Side-chain substitutions in a minibinder against a PTS EIIA type-4 domain

The target is a PTS EIIA type-4 domain-containing protein from Elusimicrobiota: MVKIILVTHGHLAQEMQETAAQIIGKPADESLAAFSVTAAASVEKEAAKLHDLLRTCEEGAVILTDIFGGSATNISLTASKDLPKCHVITGLNLSMLLTAINNRKKLSAKELAEKIEADGKRAVINATELLIKGL

The starting design is an 80-residue minibinder: SDKERRRERIAFVRDIAIMLLNYAVDDRSDARVAKAQAFIQFLLGFLENMLRKDPGSPPNRRLYDKLRDRYQAAMARYNQ

In silico complex, binder last:
């Protein structure tokens, strides 16, 4: 199955993983991993650690990061640049993580990354305009 | 069109509601099932209002029918 890796500043990765477990239950497998980076972290050192994990992912990985242009994204891009089955999707929200968990056994890494990006965009909705004022 | 884009967003929300109910049923979590049911019942009411405002709309009927049918199937599994 495709490996799902959360890479964020602070504790966001761990808290997103815990929140998903409260909503849909904890996956029984080891398909999810969470990495926290700090402002002081060496991009090269953290990317080397992440690369060592990624090269063991025979069916590839999707890396979900907090913000484009931040250290978490730079580390993730550096770690995965030579690994064609690895994809980095920025702007992590809970719907992206839920899509990843629901589809990690059904899709290739490329197909999963495409679906996560699409679902992440679709999940950002002005609910007031959709459900209340659109009446 | 604006109507098509709105229906696509509603379909996405509907599909999330169905997914959450199915996970809650699979986990046999009474509390999560109750929460998912409440949200689906809200969505069914919302879609009934859309159907009332645009009677005979096949796309709006399809939105409603999928939600109703998937809800009924999940609840049948839960009650077994």
């Amino acid at each position: 199955m495709v490996k799902i890796i959360l890479v964020t500043h602070g504790h966001l990765a761990q808290e997103m993983q815990e929140t998903a477990a409260q909503i849909i239950g904890k996956p029984a497998d080891e398909s999810l991993a969470a990495f926290s980076v700090t402002a002081a972290a060496s991009v090269e050192k953290e990317a080397a650690k992440l690369h060592d994990l990624l090269r063991t992912c025979e069916e590839g990985a999707v890396i979900l990061t907090d913000i484009f242009g931040g250290s978490a994204t730079n580390i993730s891009l550096t770690a995965s640049k030579d690994l064609p089955k690895c994809h980095v999707i920025t702007g992590l929200n809970l719907s992206m993580l839920l899509t990843a968990i629901n589809n990690r056994k059904k899709l290739s890494a490329k197909e999963l990354a495409e679906k996560i990006e699409a679902d992440g965009k679709r999940a950002v909705i002005n609910a007031t305009e959709l459900l209340i004022k659109g009446l | 069109s604006d109507k098509e884009r709105r229906r696509e967003r509603i379909a996405f929300v509907r599909d999330i509601a169905i997914m959450l109910l199915n996970y809650a049923v699979d986990d046999r979590s009474d509390a999560r099932v109750a929460k998912a049911q409440a949200f689906i019942q809200f969505l069914l009411g919302f879609l009934e209002n859309m159907l009332r405002k645009d009677p005979g709309s096949p796309p709006n009927r399809r939105l409603y029918d999928k939600l109703r049918d998937r809800y009924q199937a999940a609840m049948a599994r839960y009650n077994q």

On the target, the site includes hydrophobic residues at Ile23 and Ile24, a mixed helical surface involving Ser95, Leu98, Thr99, Asn102, Asp119, Arg122 and Ala123, and a leucine-rich stretch from Leu130 to Leu135. The binder faces it with its first two helices. Each mutant below is made from the best design so far and ranked against it. All structures, and all gains, losses and ties, are computed estimates rather than measurements.

Mutant 1. On a budget that covers only improved binders, does R32V with F42M qualify? Result: It doesn't; predicted binding goes down. In the starting design, the binder's Arg32, on helix 2, hydrogen-bonds to the backbone of target Ile23 and rests against Ile24, while binder Phe42 just grazes target Leu131. Valine cannot make that hydrogen bond, a plausible cost, but the mutant has no reliable modelled position and neither substitution is tested alone.

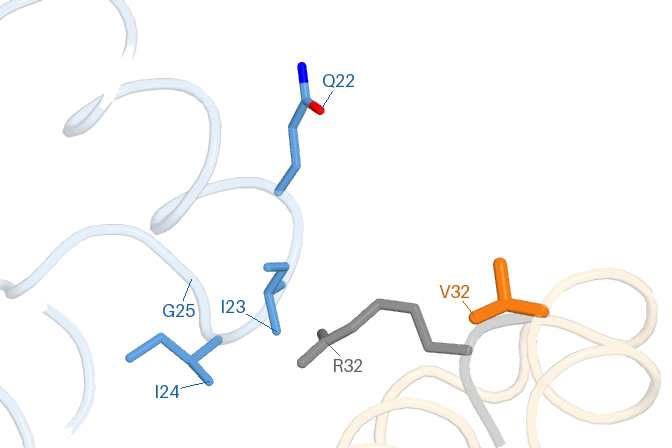
R32V near target Gln22, Ile23, Ile24 and Gly25, with the old side chain in gray, the new one in orange and target residues in blue. In every panel, a dashed line is a polar contact in that particular model; the description keeps to bonds found in a majority of the models.

Mutant 2. Does R6K with R32M compromise binding relative to the starting design? Result: Yes, it is predicted to. The binder's Arg6, on helix 1, hydrogen-bonds to the backbone of target Leu130, as binder Arg32 does to target Ile23. Lysine keeps the charge with a different reach, and methionine has no hydrogen-bond donor in its side chain. Those backbone links may suffer, though the complex is too uncertain to tell.

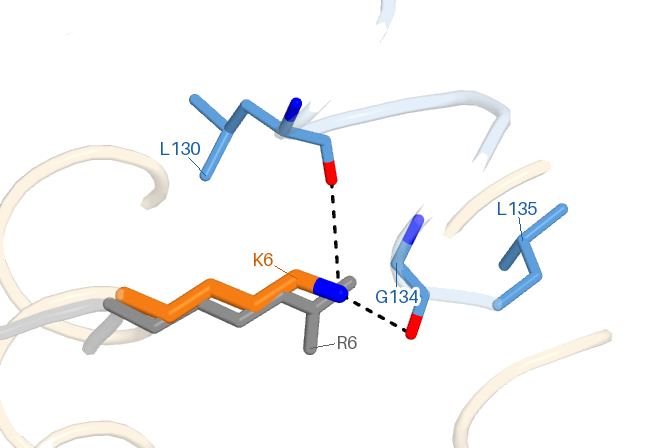
R6K beside target Leu130, Gly134 and Leu135.

Mutant 3. Is Y23H with F39L predicted to strengthen or weaken binding? Result: To weaken it. The binder's Tyr23, on helix 1, lies against target Ile24 and Asn102 and hydrogen-bonds to the latter. Binder Phe39, on helix 2, makes no consistent contact with the target. Without a dependable structure for the mutant, the loss cannot be assigned to either substitution.

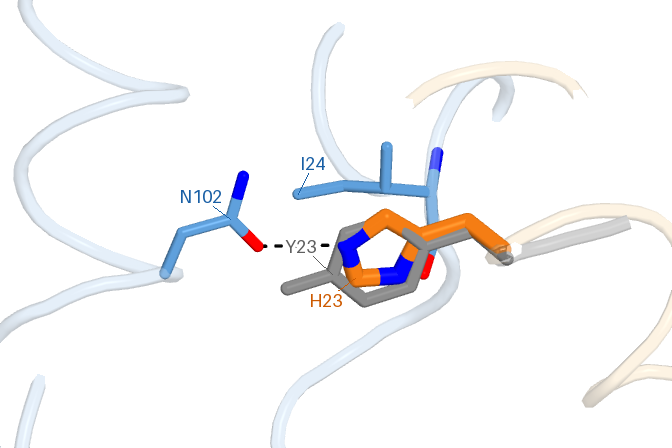
Y23H with target Ile24 and Asn102.

Mutant 4. Is the mutant carrying Y23V and F42Y a stronger or weaker binder than the starting design? Result: Weaker, by prediction. Valine has neither the reach nor the hydroxyl of binder Tyr23, and F42Y adds a polar group to a ring that only skims target Leu131. Where the new side chains would sit is unresolved.

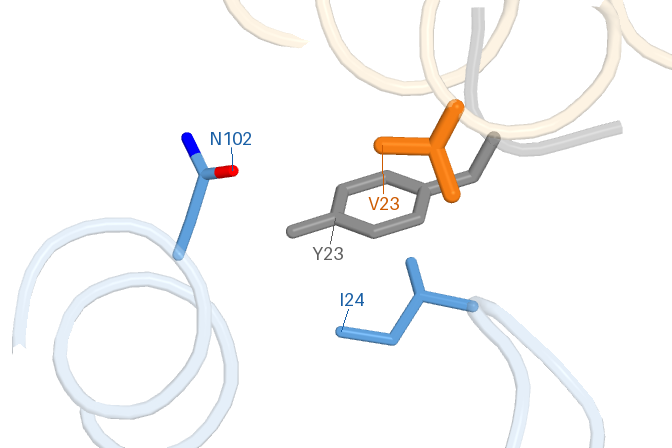
Y23V near target Ile24 and Asn102.

Mutant 5. Does Y23V alone strengthen or weaken the complex? Result: It weakens the modelled complex. This shows that the valine is enough to cause a loss without F42Y. Again no trustworthy binding arrangement emerges, but a short, branched side chain probably cannot span target Ile24 and Asn102 as tyrosine does.

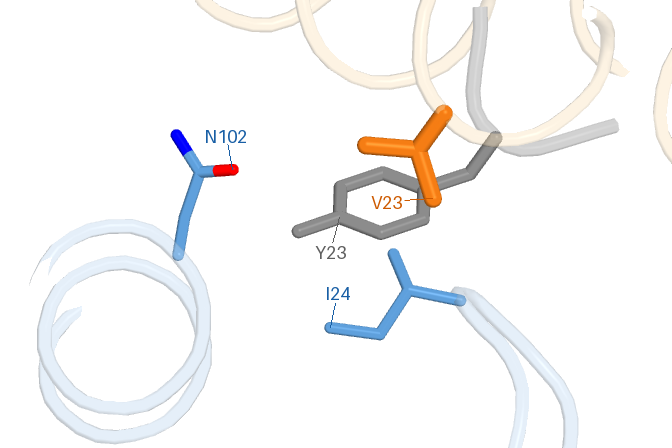
The Y23V substitution and target residues Ile24 and Asn102.

Mutant 6. If only gains in binding make the cut, does Y23F with D27K get through? Result: It doesn't; expected binding falls. Phenylalanine keeps the ring of binder Tyr23 but lacks the hydroxyl for bonding to target Asn102. D27K reverses a charge on helix 1 that lightly touches target Ile24 and Gly25. Either could matter, and the mutant cannot be placed with confidence. The starting design remains the best so far.

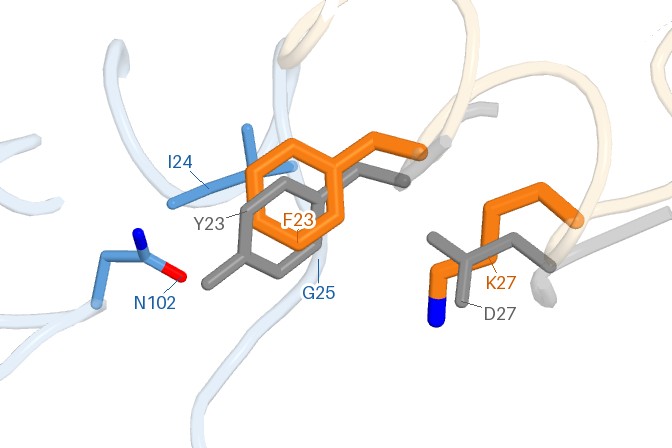
Y23F and D27K with target Ile24, Gly25 and Asn102.

Mutant 7. Does I16R compromise binding relative to the best design so far? Result: No, it is a large predicted improvement. The binder's Ile16, on helix 1, has no lasting contact with the target. Arginine in its place hydrogen-bonds to target Ser95 and Thr99 and forms a salt bridge with Asp119. Its length and positively charged, donor-rich tip appear to suit a polar cluster that isoleucine cannot engage. I16R is carried forward.

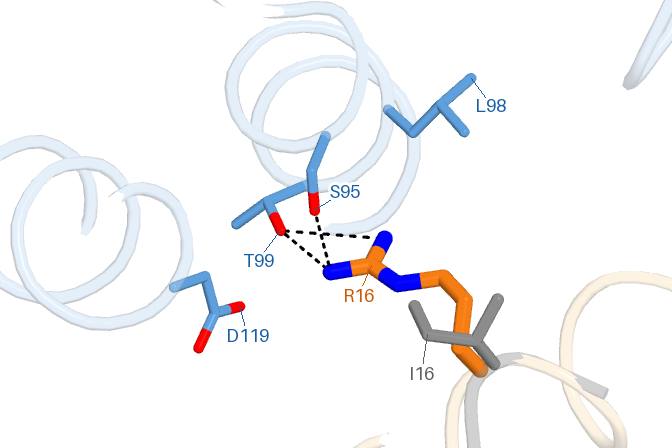
I16R among target Ser95, Leu98, Thr99 and Asp119.

Mutant 8. Is F46V predicted to strengthen or weaken binding? Result: Neither; predicted binding stays about the same. The binder's Phe46, on helix 2, sits against target Leu131, which the smaller valine hardly reaches. That contact seems to contribute little in this design. With no gain, Phe46 stays.

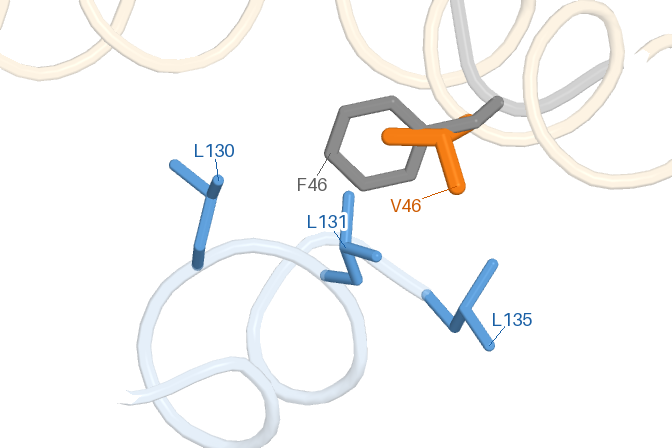
F46V beside target Leu130, Leu131 and Leu135.

Mutant 9. Does R16M with M50I make a stronger or weaker binder than the best design so far? Result: A weaker one, as computed. Methionine at binder position 16 only brushes target Ser95 and Leu98, giving up the arginine's hydrogen bonds and salt bridge. Binder Tyr23 also loses its packing against target Asn102. Position 50, on the binder's second helix, makes no consistent target contact with either side chain, so losing Arg16 is the likelier cause.

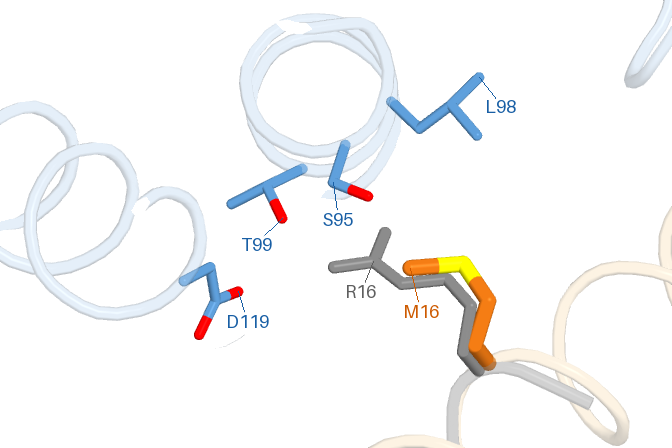
R16M with target Ser95, Leu98, Thr99 and Asp119.

Mutant 10. Does I10M with M50A strengthen or weaken the complex? Result: It is predicted to strengthen it. On helix 1, binder Met10 keeps isoleucine's contact with target Leu130 and also reaches Leu135. Binder Ala50 meets that same Leu135, whereas Met50 had no regular partner. Nearby, binder Lys3 gains contact with target Leu135 and binder Phe46 with target Gly134. Binder Arg9 shifts from target Leu130 to Ile125, and binder Arg6 loses its hydrogen bond to the Leu130 backbone. A flexible side chain paired with a small one may let the end of the target settle closer, though their separate effects are unknown. Both are carried forward.

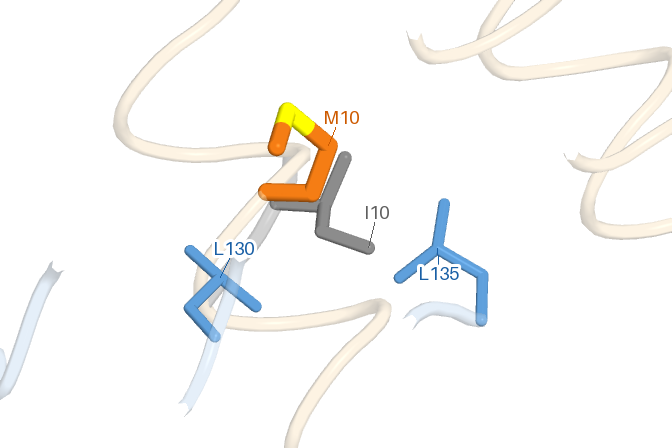
I10M next to target Leu130 and Leu135.

Mutant 11. With room in the budget only for better binders, does R6M with R16M qualify? Result: It doesn't; computed binding drops. In the best design so far, binder Arg6 lies along target Leu130 and Lys133 and hydrogen-bonds to the Gly134 backbone; Met6 retains only the Leu130 contact. Binder Met16 trades the polar links to target Ser95, Thr99 and Asp119 for a glancing touch on Ser95. Both substitutions remove hydrogen bonds, so both may contribute.

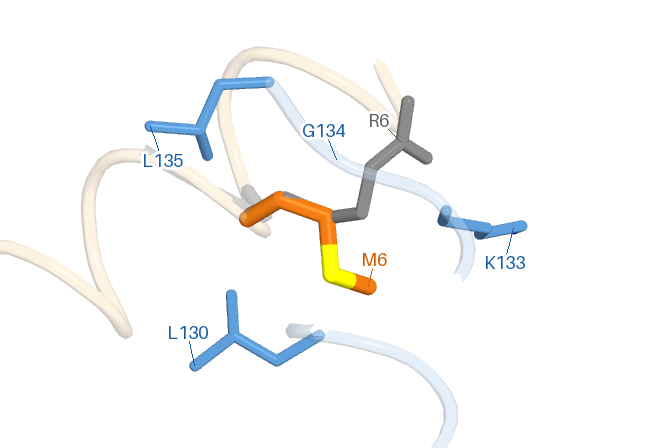
R6M near target Leu130, Lys133, Gly134 and Leu135.

Mutant 12. Does R16M with V33I compromise binding? Result: Yes, according to the prediction. Binder position 33, on helix 2, has no stable target contact before or after, while binder Met16 again only grazes target Ser95 and Leu98. R16M is never tested alone, but it ranks lower with each of its different partners, which points to the arginine's polar network as important.

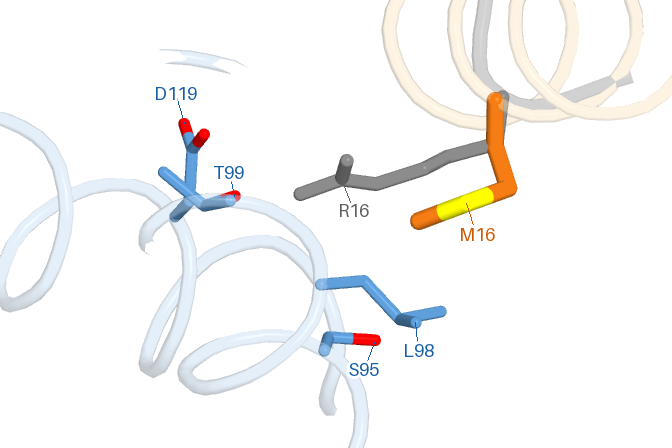
R16M shown against target Ser95, Leu98, Thr99 and Asp119.

Mutant 13. Is Y23H on its own predicted to strengthen or weaken binding? Result: Neither; the prediction is about level. Binder His23 keeps the contact with target Ile24 and the hydrogen bond to Asn102, though it no longer packs against Asn102, and binder Met19 gains contact with target Ile24. A ring that can hydrogen-bond seems sufficient here. The loss in mutant 3 may therefore reflect F39L, or a starting interface less able to absorb change. Tyr23 is retained.

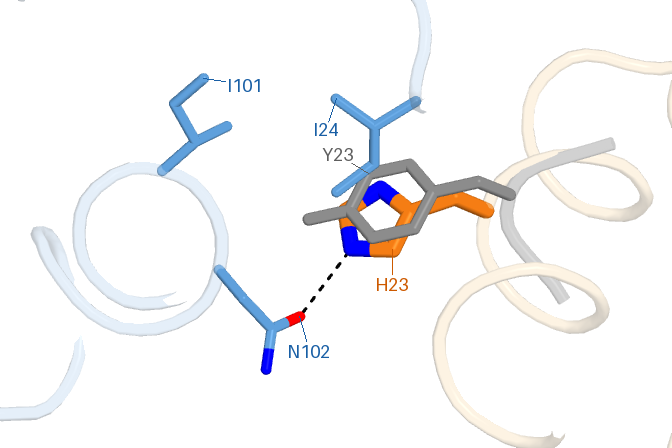
Y23H with target Ile24, Ile101 and Asn102.

Mutant 14. Is the mutant with R6Q and F42Y a stronger or weaker binder than the best design so far? Result: Neither; it is predicted to be about on par. Binder Gln6 still touches target Leu130 and hydrogen-bonds to the backbone of Glu129 instead of Gly134, while binder Arg9 regains contact with Leu130. Binder Tyr42 rests on target Leu131, as Phe42 now does. Similar contacts seem to replace the old ones, and neither substitution is kept.

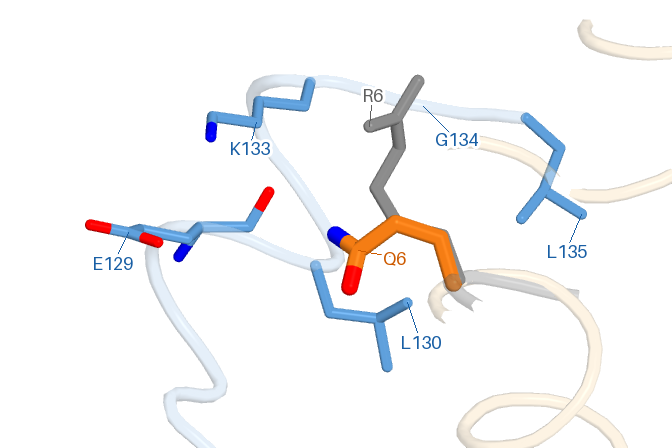
R6Q beside target Glu129, Leu130, Lys133, Gly134 and Leu135.

Mutant 15. Does M19Q strengthen or weaken the complex? Result: It is expected to weaken it. The binder's Met19, on helix 1, nestles against target Leu98 and Asn102. Glutamine, similar in size but polar, keeps only Asn102. Binder Arg16, a helical turn away, picks up contact with target Leu98 but loses its salt bridge to Asp119. Methionine may thus both cover the leucine and help keep the arginine in position.

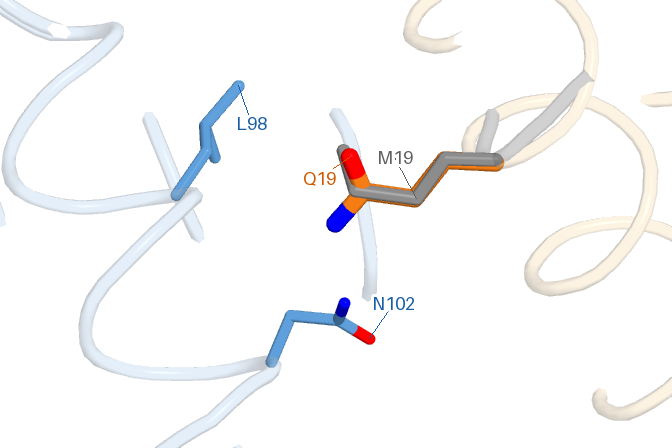
M19Q near target Leu98 and Asn102.

Mutant 16. If a mutant must improve binding to earn a place, does Q41E qualify? Result: It doesn't; predicted binding is flat. Neither glutamine nor glutamate at binder position 41, on helix 2, makes sustained contact with the target, which probably explains why the added charge matters so little. Gln41 stays.

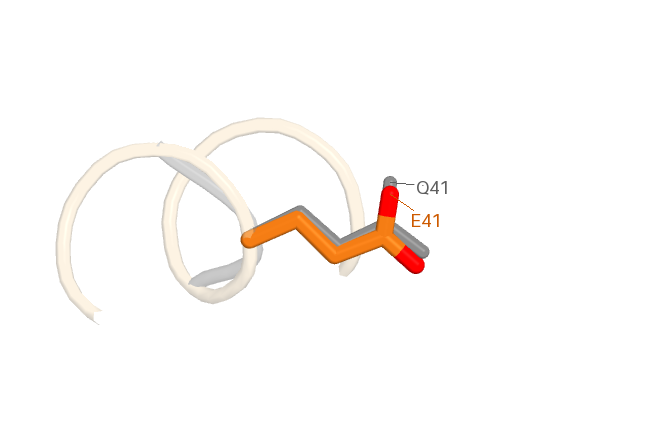
Q41E, with no target residue close enough to be drawn.

Mutant 17. Does L20I compromise binding relative to the best design so far? Result: No, it is a predicted improvement. The binder's Leu20, on helix 1, only skims target Ile23 and Ile24, whereas isoleucine sits against Ile23. Binder Arg16 also gains contact with target Leu98, this time keeping its salt bridge. Leucine and isoleucine are the same size, so the benefit probably comes from shape, with the branch moved closer to the backbone. L20I is carried forward.

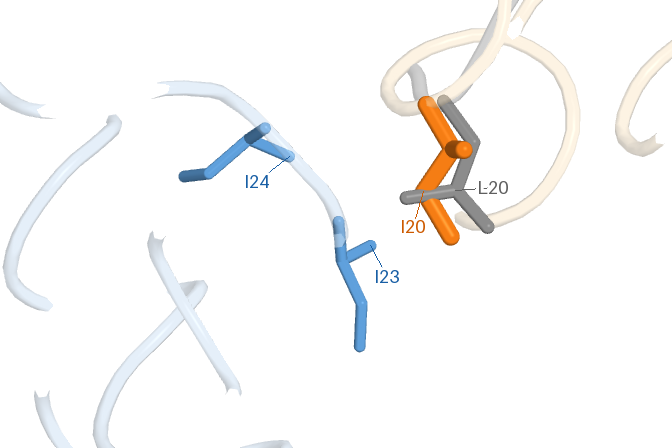
L20I next to target Ile23 and Ile24.

Mutant 18. Is F12E predicted to strengthen or weaken binding? Result: To weaken it. The binder's Phe12, on helix 1, lies across target Asp119, Arg122 and Ala123. Glutamate makes a salt bridge with Arg122 but brings a negative charge close to Asp119. Binder Arg16 loses its own salt bridge to that aspartate, and binder Met19 loses contact with target Leu98. The new ion pair apparently cannot repay the repulsion and lost contacts, and Phe12 stays.

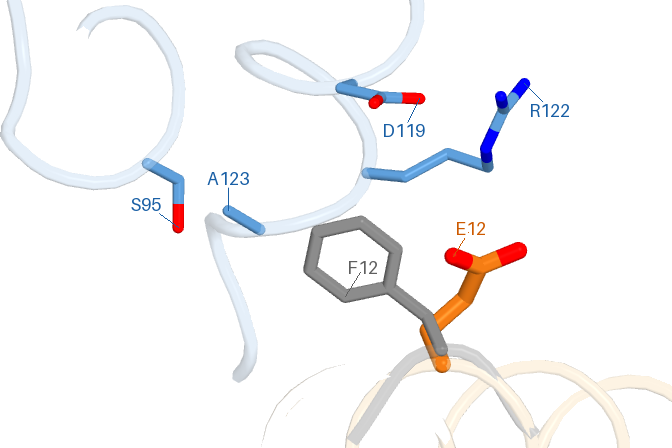
F12E among target Ser95, Asp119, Arg122 and Ala123.

The best design overall is mutant 17, which carries I10M, I16R, L20I and M50A. It ranks far above the starting design, and its interface is predicted with confidence.

Its sequence is: SDKERRRERMAFVRDRAIMILNYAVDDRSDARVAKAQAFIQFLLGFLENALRKDPGSPPNRRLYDKLRDRYQAAMARYNQ

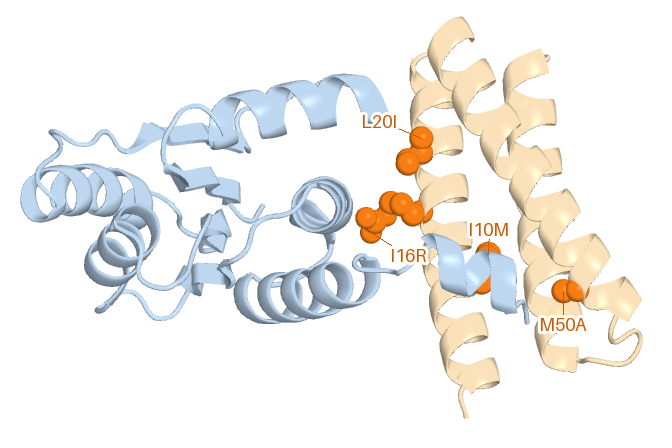
The whole final complex, with the target in pale blue, the binder in pale orange and side chains that differ from the start as orange spheres.

So what does this target want from a binder? Above all, the predictions favor arginine at binder position 16, where it can reach target Ser95, Thr99 and Asp119. Around it they favor hydrophobic side chains on the same helix: Phe12 over target Asp119, Arg122 and Ala123, Met19 against target Leu98 and Asn102, and Ile20 against target Ile23. At binder position 23 they favor a ring that can hydrogen-bond to target Asn102, with histidine matching tyrosine in the improved design.

Near the end of the target chain, binder Met10 and Ala50 are favored as a pair, both touching target Leu135. Binder Arg6 and Arg32 hydrogen-bond to the target backbone, although neither is tested alone. The predictions tolerate Gln6 together with Tyr42, as well as Val46 or Glu41, without rewarding them.

They argue against methionine or isoleucine at binder position 16, valine at 23, glutamine at 19 and glutamate at 12. The last two also cost Arg16 its salt bridge to target Asp119, so a substitution near that arginine is best judged by what it does to its neighbors as well as by the contacts it makes itself.